# Mutating an antibody against a helix-turn-helix regulator

The target is a helix-turn-helix transcriptional regulator from Micrococcales, possibly just one domain of it: MTTSISISRPTLNSIAERLAAIERDISSTRVPVLDSLLTPPALAGQLDVTERTLSEWRITGRGPAFIRLGKTVRYRSAAVEAWLLSQEHRSTSEEVRY

The starting antibody Fv, with each chain numbered sequentially: VH: QVQLQESGAELVRPGASVKLSCKASGYTITDSTMNWVKQRPGQGLEWIGNIIPEVDKINYNQKFKDKATLTVDKSSNTAYIQLSSPTSEDSAVYYCTRFYDDDEYWGQGTTLTVSA VL: DIQLTQSPALMSASPGEKVTMTCSASSSISSVYWYQQKPRSSPKPWIYLTSKLESGVPARFSGSGSGTSYSLTISSMEAEDAATYYCQQSYYTTETFGGGTKLELK

Predicted complex (target, then binder):
Amino acid sequence: MTTSISISRPTLNSIAERLAAIERDISSTRVPVLDSLLTPPALAGQLDVTERTLSEWRITGRGPAFIRLGKTVRYRSAAVEAWLLSQEHRSTSEEVRY
Amino acid sequence: QVQLQESGAELVRPGASVKLSCKASGYTITDSTMNWVKQRPGQGLEWIGNIIPEVDKINYNQKFKDKATLTVDKSSNTAYIQLSSPTSEDSAVYYCTRFYDDDEYWGQGTTLTVSA
Amino acid sequence: DIQLTQSPALMSASPGEKVTMTCSASSSISSVYWYQQKPRSSPKPWIYLTSKLESGVPARFSGSGSGTSYSLTISSMEAEDAATYYCQQSYYTTETFGGGTKLELK
């Protein structure tokens, strides 16, 4: 049992314009979801590194992106995930060596 | 001001378990990692291990994993190291240290003497 | 496991002399930390991240190195610089100290 709806060309264009406007409105009103934050001790524990290693990585730029709030350091979980993805290799021959 | 105040000197018999303390002030002990370091008389420094209370993780130097037990008491803001079955090799100064956001703090050290 | 070897174990210097001591790693590391310890005192953080001076450390101190070879230098020895100096590094969940260099005033 199929139902077929015939819509005129001007009506289709009007619907398309409304959909586009709704999409723009949704995008313009989207509030970023706050990411979860990790402390240096918690991240060190999860990565099996020392906080001293994390500090070295913050200085050299080798580790996850971080947020500094005054004297306090925090890591967004999304930034840690992105960094972990960038560290993936299929084999040791994929690694950049110097 | 962050300070680490360690317990006073201890004299124990071989085999009598001993527990040394490190009281933190100027921060909440559960918000940071605490390290322990051993120094025998006239010798260098050895890292014993650390405790990360926030994630309930303890890391030991393999040399000390059967000797030392690290704990934290949140209510007294105090870290502890317990040494099982002490021998003369355990006679040393024991330091607690904290590394956080590029700041490093050391306690004054506790001298432990294990006398036959 | 990474081992740190400090050389020399013992050295002397007169006031005004340049002092250099070394810390060698068994395999490549990214940086070292230096500590100064005087008798009956706890070690004091002295140099971090190979070359950066801790607050209050005199400008006559410097650190350098990369890979497996690191050094601490005093451009002009002063009496107060007599102490034992330790290097340290971190690797994963463990930390390693060198054996120390005892610097005496001649």

All structures and binding effects here are computed, not measured, so they may be mistaken.

1. The first variant, heavy K57N with light E95S, is predicted to bind more weakly than the starting design, our baseline. Heavy K57 forms a salt bridge with target D48 and a hydrogen bond to the backbone of target G45, while light E95 only grazes target T50 and R52. The model cannot place the variant reliably. Losing the salt bridge is a plausible cause, but the two mutations are not tested separately.

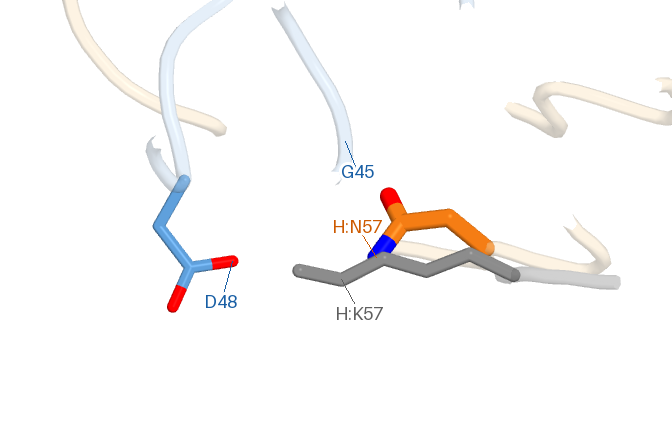
Heavy K57N overlaid on the baseline pose near target G45 and D48, with the old side chain gray, the new one orange and target residues blue. The close-ups each come from a single predicted structure, whose polar contacts are dashed; the text goes by what most predictions agree on, which may be fewer bonds.

2. With light S90K, the antibody is much less likely to bind, by the model. This CDR-L3 serine hydrogen-bonds to target T50 and rests against target R52. No dependable pose emerges for the lysine, whose positive charge may be unwelcome so close to an arginine.

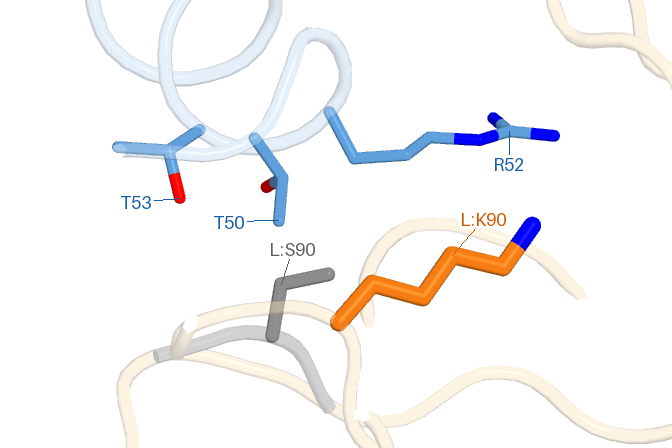
Light S90K with target T50, R52 and T53.

3. Light L49V plus light S90P leaves predicted binding about the same. In CDR-L2, the shorter valine keeps contact with target E56 but loses I59, which light Y48 now touches. The proline trades the hydrogen bond to target T50 for a backbone one to T53 and stays against R52. Gains and losses may cancel, and the baseline stands.

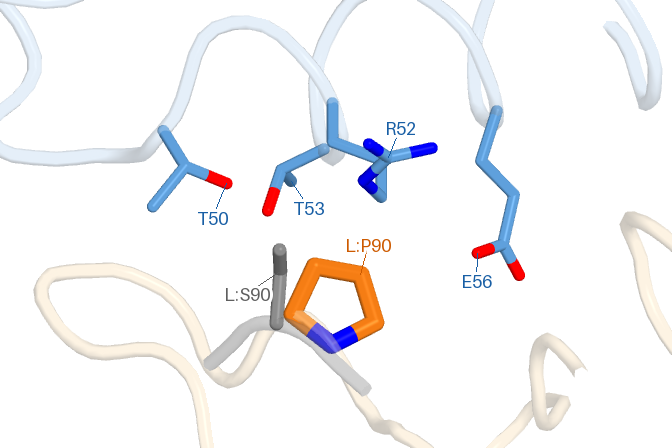
Light S90P with target T50, R52, T53 and E56.

4. Heavy D102L, in CDR-H3, also makes little predicted difference. The aspartate's hydrogen bond to target S55 disappears, and the leucine only brushes S55 and I59. Its neighbors may compensate: the heavy D101 backbone bonds to S55, while heavy Y100 contacts target P40 and bonds to the backbone of V73. The mutation is not kept.

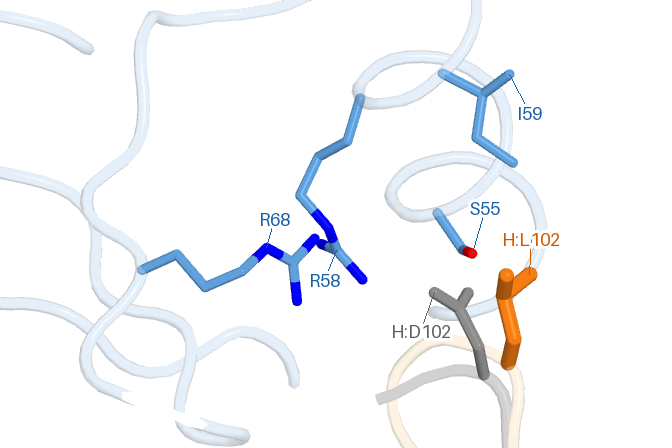
Heavy D102L with target S55, R58, I59 and R68.

5. The heavy V55I variant is predicted to bind more tightly. Valine at this CDR-H2 position touches target A42, and isoleucine, one carbon larger, reaches G45 as well. Such small target residues leave the helix surface exposed, and the extra carbon probably covers more of it. This becomes the baseline.

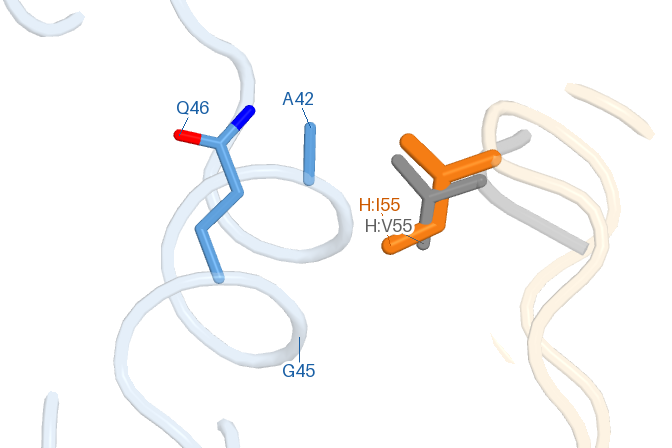
Heavy V55I with target A42, G45 and Q46.

6. Light Y92G makes the antibody more likely to bind, by the model. Glycine gives up the tyrosine's contact with target V49 but preserves the backbone-to-backbone hydrogen bond with T50. Nearby, light S90 settles against target T50 and loses a backbone bond to T53. These contacts do not clearly explain the gain, though glycine's flexibility might let CDR-L3 sit more comfortably. The mutation joins the baseline.

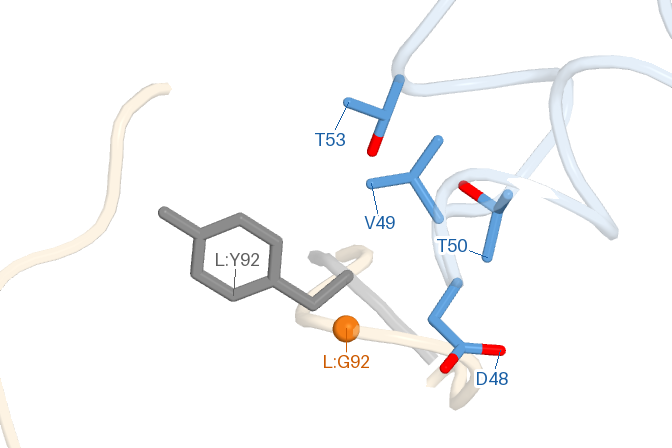
Light Y92G with target D48, V49, T50 and T53.

7. Predicted binding hardly moves with light T93S. Like threonine, serine lies against target D48, and it adds a backbone-to-backbone hydrogen bond there, while light S90 loses contact with target R52. Threonine's methyl group seems to matter little, and the baseline is unchanged.

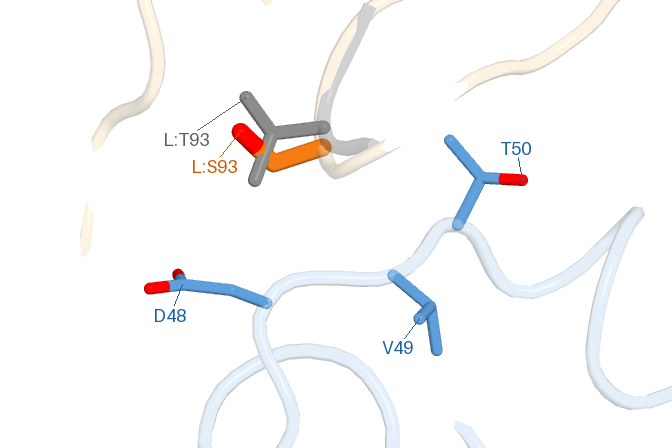
Light T93S with target D48, V49 and T50.

8. Heavy I52V is predicted to bind more weakly. Both side chains touch target P41 from CDR-H2, but in the variant heavy K57 no longer nestles against target G45. The smaller valine may cover the proline ring less fully and support the loop less well. Isoleucine stays.

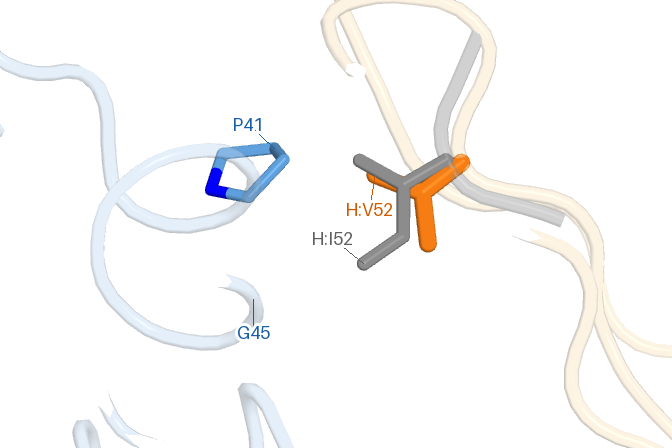
Heavy I52V with target P41 and G45.

9. By the model, heavy E104R is far less likely to bind. The CDR-H3 glutamate forms a salt bridge with target R52, and the variant has no trustworthy pose. Reversing the charge presumably turns that attraction into repulsion between two arginines, so the baseline keeps its glutamate.

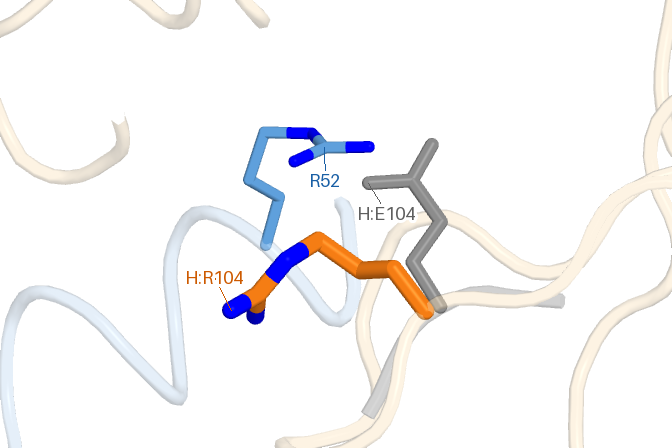
Heavy E104R overlaid on the baseline pose near target R52.

10. Light E54A together with light S90Y is predicted to bind more tightly. Light position 54, in CDR-L2, has no lasting target contact before or after. Where serine touched target T50 and R52, tyrosine also reaches T53 and hydrogen-bonds to E56, with a backbone bond to T50. Light Q88 and E95 close in on target R52, while light S31 loses its bond to E56. A broad, uncharged ring with a hydroxyl plausibly suits this polar patch, although neither mutation is tested alone. Both enter the baseline.

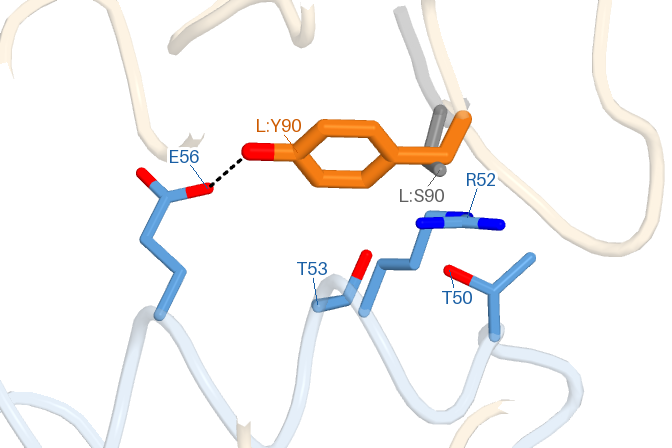
Light S90Y with target T50, R52, T53 and E56.

11. Combining light S31Y with light T93S gives about the same predicted binding. Serine 31 in CDR-L1 scarcely reaches target E56, whereas tyrosine lies against E56 and T60. Light position 93 still touches target D48. Meanwhile, light Y90 leans onto E56 but lets go of target T50, and light Q88 swaps its packing against R52 for a hydrogen bond. The contacts seem to be redistributed without net benefit, and neither mutation is kept.

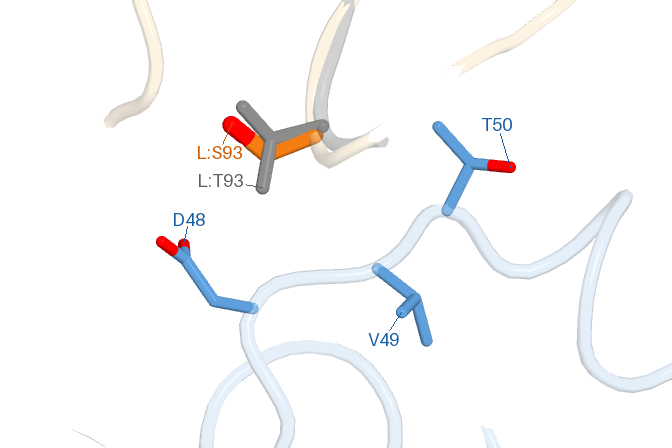
Light T93S, with the baseline overlaid on the variant's pose, near target D48, V49 and T50.

12. The variant with heavy F99W and heavy D101L is less likely to bind, by the model. Tryptophan keeps the phenylalanine's contacts with target E51 and R52 but loses S55. Leucine retains only target V73, giving up the aspartate's salt bridges to R58 and R68 and its backbone bond to S55. Heavy D102 picks up R58, but heavy Y100 loses target P40 and V73, and light Q88 loses R52. Removing an acid beside two arginines looks costly, though the bulkier ring could also be responsible. The baseline holds.

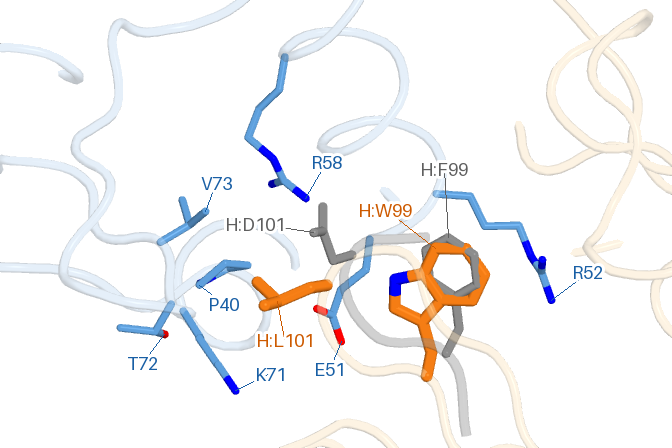
Heavy F99W and D101L, with the baseline overlaid on the variant's pose, near target P40, E51, R52, R58, K71, T72 and V73.

13. Light T93I has no clear effect on predicted binding. Isoleucine touches target D48 just as threonine does. With serine also tolerated, this position appears to need neither a hydroxyl nor a particular size. Threonine remains.

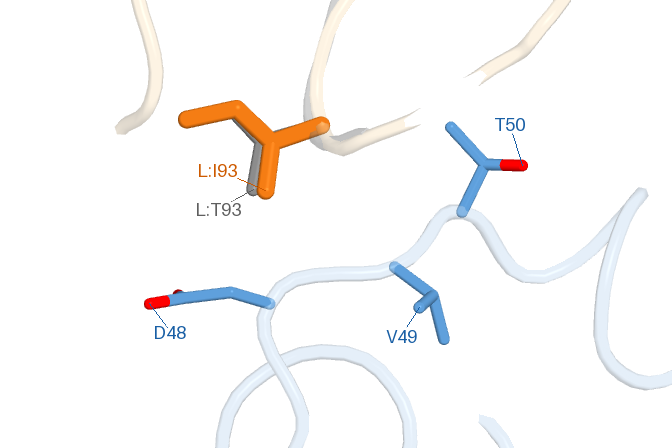
Light T93I with target D48, V49 and T50.

14. Heavy I52D is predicted to bind much more weakly, and the model finds no convincing placement for it. Isoleucine offers target P41 a nonpolar surface. An aspartate there would probably have to shed water with no positive partner to compensate. It is not adopted.

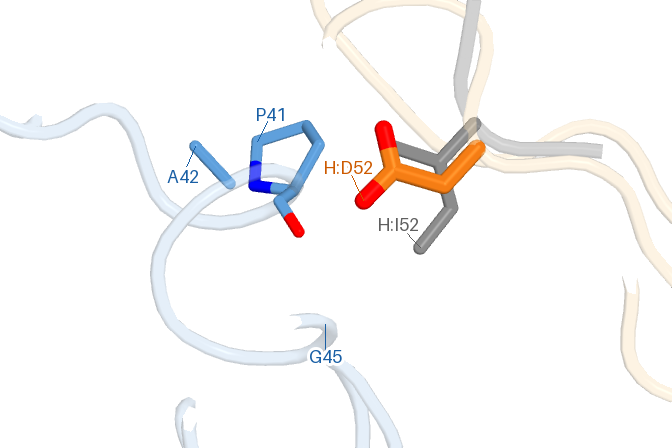
Heavy I52D overlaid on the baseline pose near target P41, A42 and G45.

15. Pairing heavy I52F with light S30K makes binding far less likely, by the model. Phenylalanine touches target A42 as well as P41, but heavy E54 stops packing against target T39, and heavy Y100 loses P40 and V73. In CDR-L1, lysine forfeits the serine's hydrogen bond to target E56 and hardly reaches that residue, despite their opposite charges. The ring may crowd its site, but either mutation could be responsible, and both are dropped.

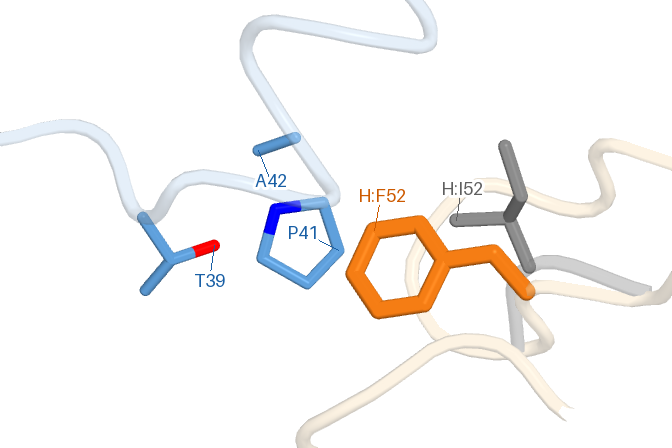
Heavy I52F, with the baseline overlaid on the variant's pose, near target T39, P41 and A42.

The best design is the baseline from variant 10, carrying heavy V55I and light E54A, S90Y and Y92G. It is predicted to bind much more tightly than the start, with moderate confidence in the modelled interface.

Its sequence is: VH: QVQLQESGAELVRPGASVKLSCKASGYTITDSTMNWVKQRPGQGLEWIGNIIPEIDKINYNQKFKDKATLTVDKSSNTAYIQLSSPTSEDSAVYYCTRFYDDDEYWGQGTTLTVSA VL: DIQLTQSPALMSASPGEKVTMTCSASSSISSVYWYQQKPRSSPKPWIYLTSKLASGVPARFSGSGSGTSYSLTISSMEAEDAATYYCQQYYGTTETFGGGTKLELK

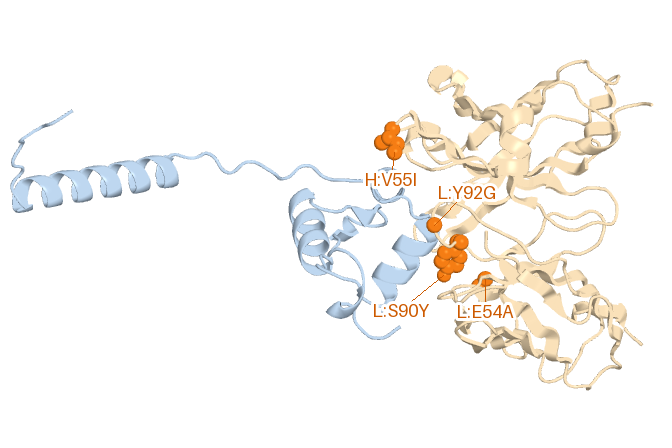
The final complex, with the target pale blue, the antibody pale orange and side chains that differ from the start shown as orange spheres.

For this target, the predictions favor complementary charges. Target R52 is central, held by heavy E104 and light E95 and surrounded by heavy F99 and light Y33, Y35 and Y90. Heavy D101 pairs with target R58 and R68, and heavy K57 with D48, though these two are only mutated alongside other positions.

Over target P41, A42 and G45, the model prefers medium-sized nonpolar side chains, with isoleucine at both heavy 52 and 55. Along target T50 to E56, it favors glycine at light 92, where the backbone makes the bond, and tyrosine at light 90, tested together with light E54A. Light 93 and heavy 102 appear more forgiving.

The predictions argue against positive charge near target R52, at heavy 104 or light 90, and against shrinking heavy 52 or making it acidic. A bulky ring at heavy 52 or a lysine at light 30 is also suspect, although those two are only seen together.